The target was a ubiquitin-like domain-containing protein from Scenedesmaceae.

Target sequence: MDLGQLEATKAAWGDERAKEIAQEEGQDCSIVLQLPDGTQHPHTFKMGATVAYVKLQVEQAYSIPMGKQKLTTSQGKTLIDPLSLADCPGITPDAACLVLVSEIGE

Starting nanobody (VHH), numbered sequentially along the chain: DVQLVESGGGLVQAGGSLGLSCAASGTLASINIMGWYRQAPGKQREMVATSFSGGSTSYADSAKGRFTISRDNAKNTVYLQMNSLKPEDTAVYYCNYIEYVGNAVKANYWGQGTQVTVSS

Predicted structure:
Amino acid sequence: MDLGQLEATKAAWGDERAKEIAQEEGQDCSIVLQLPDGTQHPHTFKMGATVAYVKLQVEQAYSIPMGKQKLTTSQGKTLIDPLSLADCPGITPDAACLVLVSEIGE
Amino acid sequence: DVQLVESGGGLVQAGGSLGLSCAASGTLASINIMGWYRQAPGKQREMVATSFSGGSTSYADSAKGRFTISRDNAKNTVYLQMNSLKPEDTAVYYCNYIEYVGNAVKANYWGQGTQVTVSS
Repeated sequence: MDLGQLEATKAAWGDERAKEIAQEEGQDCSIVLQLPDGTQHPHTFKMGATVAYVKLQVEQAYSIPMGKQKLTTSQGKTLIDPLSLADCPGITPDAACLVLVSEIGE
Repeated sequence: DVQLVESGGGLVQAGGSLGLSCAASGTLASINIMGWYRQAPGKQREMVATSFSGGSTSYADSAKGRFTISRDNAKNTVYLQMNSLKPEDTAVYYCNYIEYVGNAVKANYWGQGTQVTVSS
């Protein structure tokens, strides 16, 4: 983690209450979820939401267990559970972002 | 609040093995994820392995076949057995805890990290 990412990470994770509220904070972000069957489903999340929160919504909407989900950007970057969308490479509030949902077989 | 204490790090020769543990204290939600992440100097923090409270596990490609995550729910502890270690496994290893209550992520905590150094 470079210094700039560390400072952003500290700001995002420096207040436990802020982390619990963050899924409701920040700009709206349009995410198009592509499911394993290839279908695409538009969703809106706050940029403060974590990848873990997104996976929870995928489980509730599409019945794919959170523990078996792998989320990747169209550029092939795997999104890790603790990061907010604001900290994810390739996710921006300026345009809809394609996120691929695959099931981990192992 | 939940607190995480990692242990088991150290210096090991290439080809060797090392076992890490992460003990979670406090009151844990029944639905949670505990996992190991690592950060080498100059690199971004990356996932190594995760264990969902329901039993599912997930591994990074670099860890598959060499590392095994396991969980002791009675002790609220996750372990990472690392075999066939390589110099590129050198990093600070962090434990992470995420808990879910209802339709929300209620906590996202990191441990302080434990250094693993693999000498060539």

All structures were computed rather than measured, so every effect on binding is a prediction.

The F52Y/S56Y mutant, altered in CDR2, was predicted to bind better than the starting nanobody. Phe52 had rested against target Met66; in a shifted pose, Tyr52 also reached Gly67 and hydrogen-bonded to Asp81, presumably through its added hydroxyl. Ser56 had only grazed target Gly67 and Lys68, whereas the broad ring of Tyr56 lay against both and Pro65. Either replacement could have contributed, and the pair was carried forward as the template.

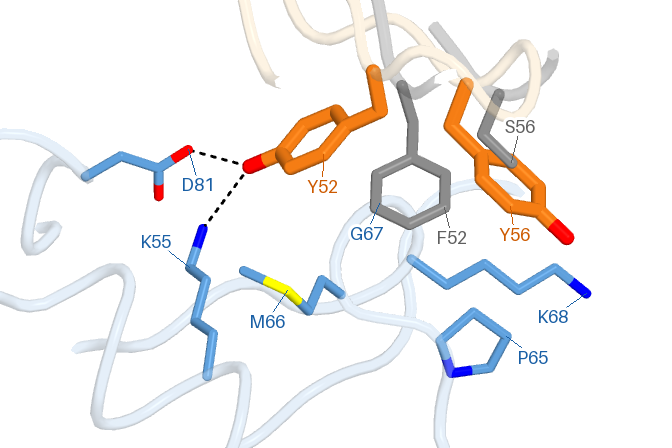
F52Y and S56Y near target Pro65 to Lys68 and Asp81, with old side chains gray, new ones orange and target residues blue. Here and below, any dashes link polar atoms that lie close in one sampled model; only those that persist from model to model count as bonds in the text.

The predicted outcome of Y56E with A107P was a loss of binding. Glu56 kept Gly67 on the target but gave up Pro65 and Lys68, and its negative charge came close to target Glu59. In CDR3, Ala107 had brushed target Lys19, while Pro107 made no lasting contact. The pose moved, and binder Val105 left target Ala52 and Tyr53. Charge repulsion, lost ring packing or a stiffened loop may have been responsible.

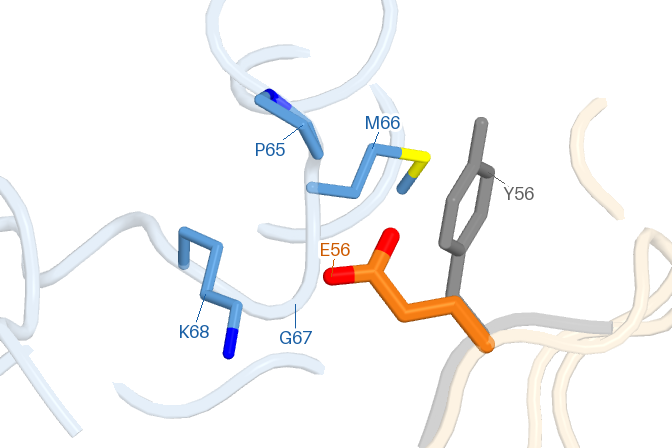
Y56E beside target Pro65 to Lys68, with the old binder superposed on the new pose.

S58N and N108Q, when placed in the template, shifted predicted binding favorably. In CDR2, Asn58 settled against target Ile104, which Ser58 had scarcely reached. In CDR3, Gln108 preserved the hydrogen bond from Asn108 to the target's Pro82 backbone and, being longer, lay against Pro82 and Ile21. Binder Val105 also gained Ile21. The extra reach of either amide may have helped, and both entered the template.

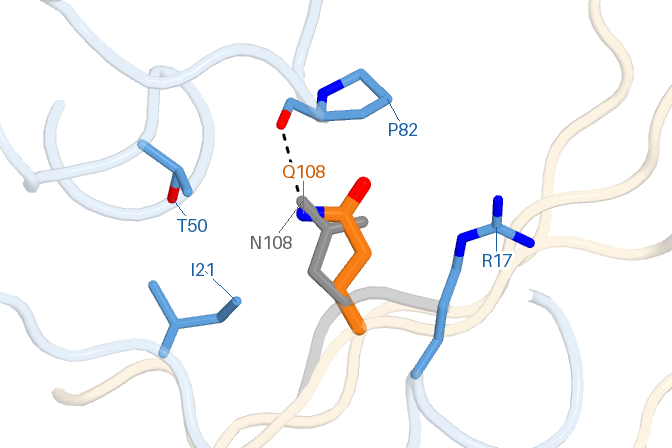
N108Q near target Ile21 and Pro82, with the old binder superposed on the new pose.

The V105D mutant was predicted to be a much worse binder. Val105 in CDR3 had nestled against target Ile21, Ala52 and Tyr53, with its backbone hydrogen-bonded to Gln23. Asp105 held none of these, and the displaced pose also took binder Asn103 away from target Gln57 and Gln60. This largely nonpolar patch probably could not compensate a carboxylate for shedding its water.

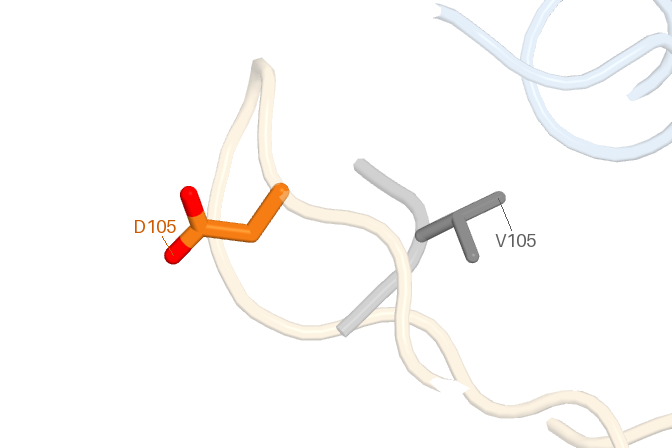
V105D, with the old binder superposed on the new pose and no target residue near enough to draw.

The computed outcome of I98P with A107I, both in CDR3, was a large loss of binding. Ile98 had sat against target Ala52 and Asp81, while Ala107 had skimmed Ala18 to Ile21. The mutant could not be placed reliably, so its contacts were unknown. Proline may have distorted the loop, or the larger Ile107 may have crowded the target.

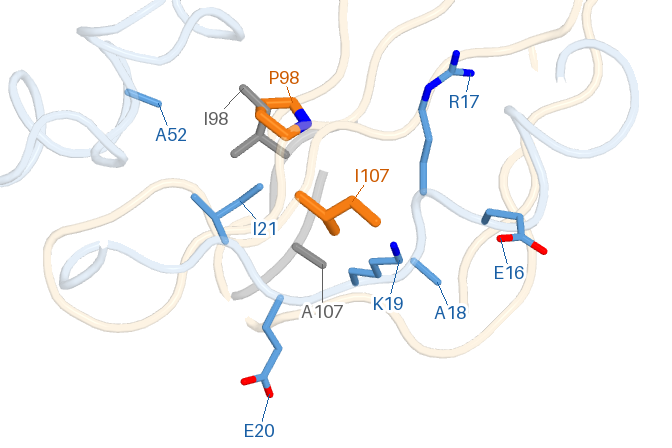
I98P and A107I overlaid on the template's pose, near target Glu16 to Ile21 and Ala52.

Y52W and N103W, introduced together, shifted predicted binding sharply downward, and no dependable pose emerged. Tryptophan removed the Tyr52 hydroxyl that had apparently engaged target Asp81. It also displaced CDR3 Asn103, which had hydrogen-bonded to target Gln60 and, through its backbone, to Gln57. Either indole may have been too bulky for its polar site.

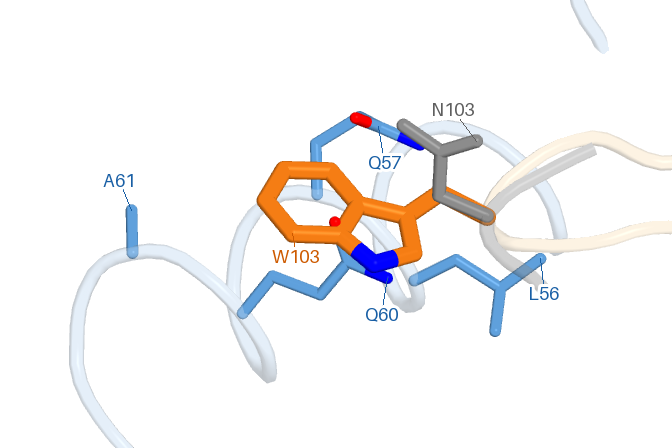
N103W overlaid on the template's pose, near target Leu56, Gln57 and Gln60.

The single mutant Y52F was predicted to bind far worse and likewise lacked a convincing pose. Only the hydroxyl had been removed, which suggested that the hydrogen bond to target Asp81 mattered beyond the ring's contact with Met66 and Gly67. The starting nanobody had docked with Phe52, however, so this dependence may have been particular to the revised template.

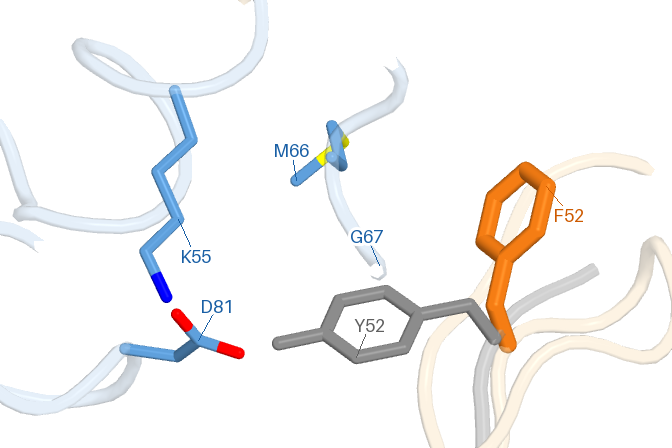
Y52F overlaid on the template's pose, near target Met66, Gly67 and Asp81.

The predicted outcome of I98Y was a severe loss of binding, with no trustworthy placement on the target. Ile98 had fitted against target Ala52 and Asp81, where a long, rigid phenol ring plausibly had too little room.

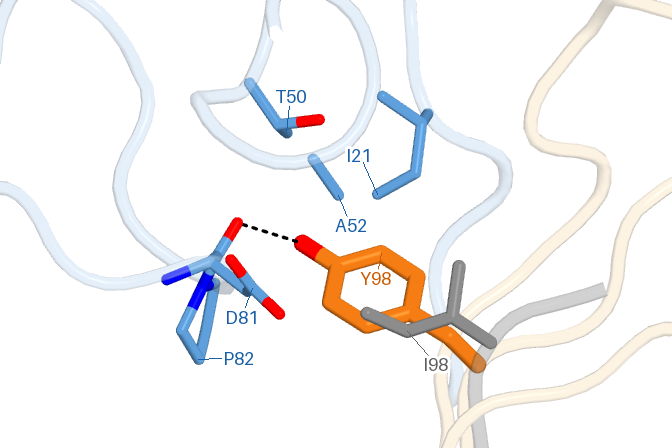
I98Y near target Ala52, Asp81 and Pro82.

I33W and Y52W, when placed in the template, moved predicted binding strongly in the unfavorable direction. Ile33 in CDR1 and Tyr52 had both leaned on target Met66. The mutant's position was too uncertain to assign contacts, but neighboring indoles could have overcrowded that methionine, and the tyrosine hydroxyl was again missing.

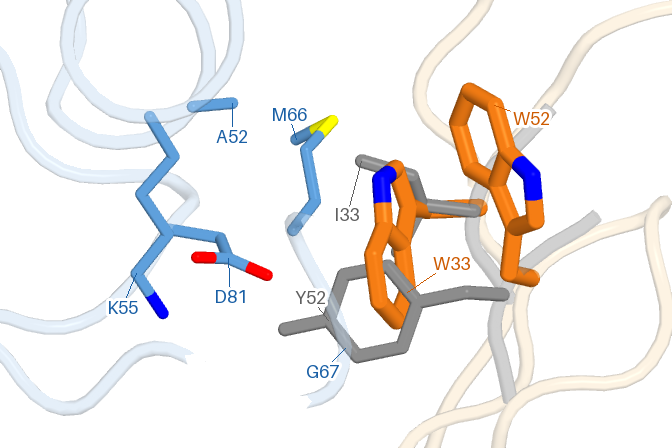
I33W and Y52W overlaid on the template's pose, near target Met66, Gly67 and Asp81.

The Y100L mutant was predicted to be a better binder. Tyr100 in CDR3 had touched target Leu56 and Met66, while Leu100, in an adjusted pose, kept only Met66. The contacts did not explain the gain, although a smaller aliphatic side chain may have sat more easily against the methionine. This mutant became the template.

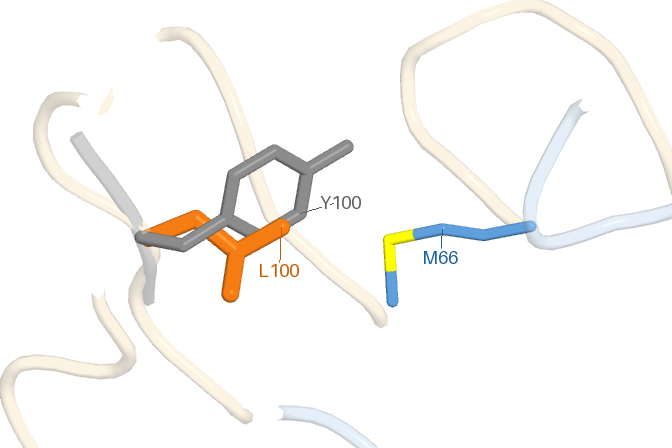
Y100L beside target Met66, with the old binder superposed on the new pose.

The computed outcome of N58L with L100A was a large loss of binding. Leu58 rested on target Ile104, which Asn58 only grazed in this template. Ala100, however, lost target Met66 and barely reached Leu56. New contacts elsewhere, including binder Ile33 with Met66, did not make up the difference. Shortening residue 100 was a plausible cause, though it was not tested alone.

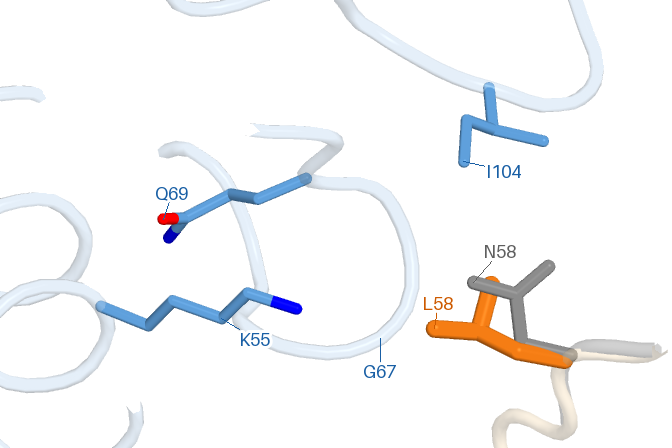
N58L near target Gly67 and Ile104, with the old binder superposed on the new pose.

A107V, when placed in the template, shifted predicted binding unfavorably. Ala107 had lightly touched target Lys19, and Val107 found no stable partner. The pose changed, and binder Asn103 lost its backbone hydrogen bond to target Gln57, suggesting that the branched side chain acted indirectly through the shape of CDR3.

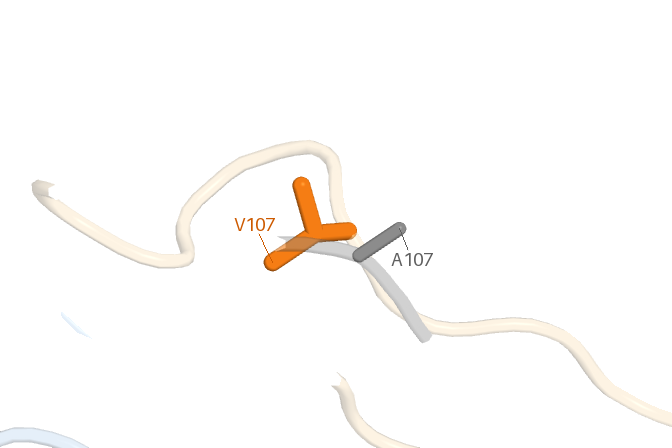
A107V, with no target residue near enough to draw.

The L100N/K106Y mutant was predicted to be a worse binder. Polar Asn100 left target Met66 and only brushed Leu56. Unlike the unengaged Lys106, Tyr106 lay against target Gln23, Ala52 and Tyr53 and made a backbone hydrogen bond with Ile21. In the shifted pose, however, binder Ile98 lost target Ala52, and the backbone bonds of Asn103 to target Gln57 and Val105 to target Gln23 disappeared. The new contacts seemed to come at the expense of established ones.

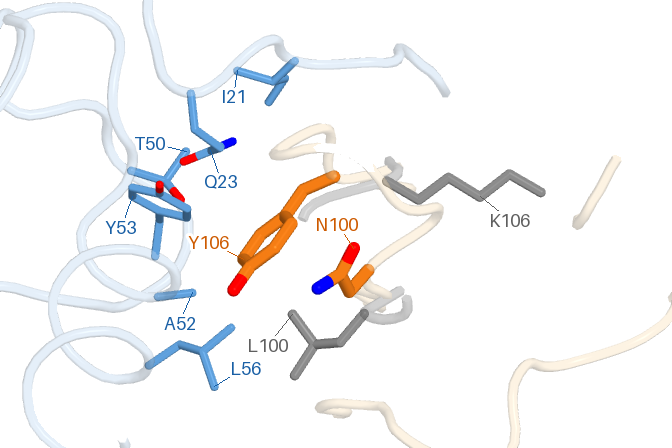
L100N and K106Y near target Ile21, Gln23, Ala52, Tyr53 and Leu56, with the old binder superposed on the new pose.

The predicted outcome of G102E with N103T was no real change in binding, and the template was retained. Gly102 had skimmed target Leu56 and Gln60, whereas the Glu102 backbone hydrogen-bonded to Gln60. Thr103 lost the packing of Asn103 against Gln60 but kept the backbone bond to target Gln57. Reliance on main-chain atoms may explain why this part of CDR3 tolerated other polar side chains.

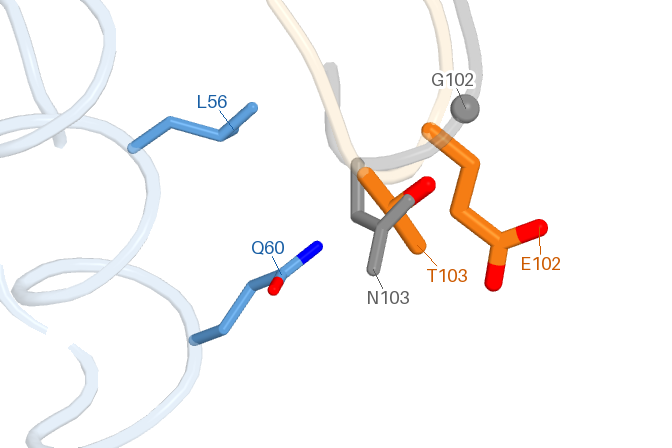
G102E and N103T near target Leu56 and Gln60, with the old binder superposed on the new pose.

Y52F and I98L, introduced together, lowered predicted binding greatly. Phe52 still covered target Met66 and Gly67 but could not hydrogen-bond to Asp81. Leu98 kept Asp81 and traded target Ala52 for Pro82, while binder Gln108 lost its packing on Pro82 as the pose moved. Because Y52F alone had fared similarly, the effect of leucine remained unclear.

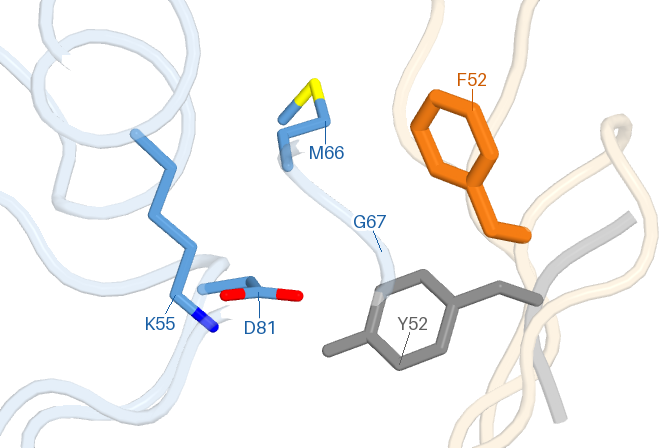
Y52F near target Met66, Gly67 and Asp81.

The Y52V/N96K mutant was predicted to bind far worse and had no reliable pose. Valine offered neither the ring that had met target Met66 and Gly67 nor the hydroxyl for Asp81. Lysine put a long, charged side chain where Asn96, at the base of CDR3, had rested on target Pro82. Either replacement could have disrupted the fit.

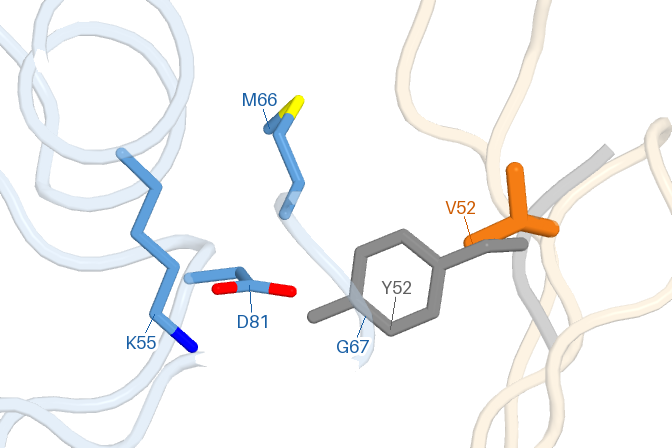
Y52V overlaid on the template's pose, near target Met66, Gly67 and Asp81.

The computed outcome of I98M was a loss of binding. Met98 kept the isoleucine's contacts with target Ala52 and Asp81 and added Pro82, while binder framework residues Arg45 and Trp110 reached target Trp13. These additions did not account for the decline; flexible methionine may have supported the loop less well than β-branched isoleucine.

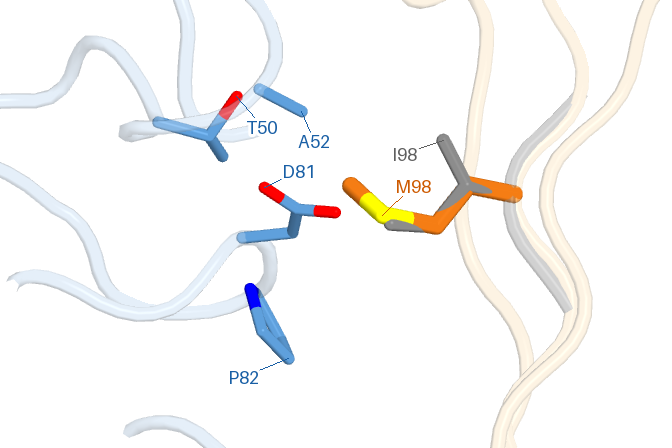
I98M near target Ala52, Asp81 and Pro82, with the old binder superposed on the new pose.

The best design overall carried F52Y, S56Y, S58N, Y100L and N108Q. It had a confidently modeled interface and was predicted to bind far better than the starting nanobody.

Final sequence: DVQLVESGGGLVQAGGSLGLSCAASGTLASINIMGWYRQAPGKQREMVATSYSGGYTNYADSAKGRFTISRDNAKNTVYLQMNSLKPEDTAVYYCNYIELVGNAVKAQYWGQGTQVTVSS

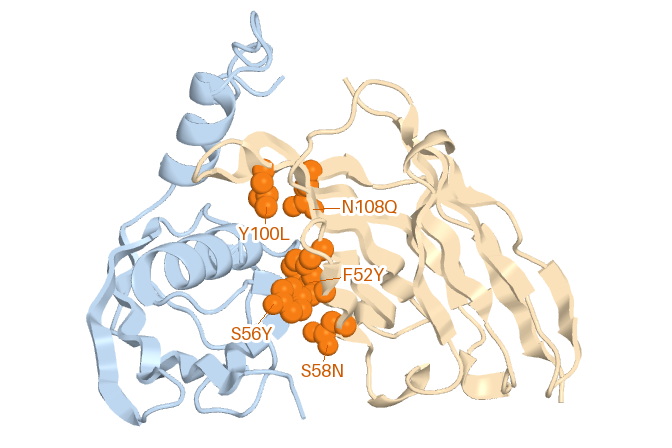
The final complex, with the target pale blue, the binder pale orange and side chains that differ from the start shown as orange spheres.

The predictions favored a binder that covered the target's Pro65 to Lys68 stretch with Tyr52 and Tyr56 and offered Asp81 the Tyr52 hydroxyl. They favored medium-sized aliphatic side chains in CDR3: Ile98 against target Ala52 and Asp81, Leu100 against Met66, and Val105 against Ala52 and Tyr53. Target Pro82 was surrounded by binder Asn96, Gln108 and framework Tyr37 and Trp110, with Gln108 also hydrogen-bonding to its backbone. Backbone bonds from binder residues 103 and 105 to target Gln57 and Gln23 completed the interface, and position 103 accepted asparagine or, alongside Glu102, threonine.

The predictions disfavored removing the hydroxyl at binder position 52, exchanging Ile98, placing an acid at 105 and enlarging Ala107. Less certainly, since these came only in pairs, they disfavored an acid at 56, alanine or asparagine at 100, lysine at 96 and tryptophan at 33 or 103. Additional contacts alone did not ensure better predicted binding, particularly when established CDR3 contacts were lost.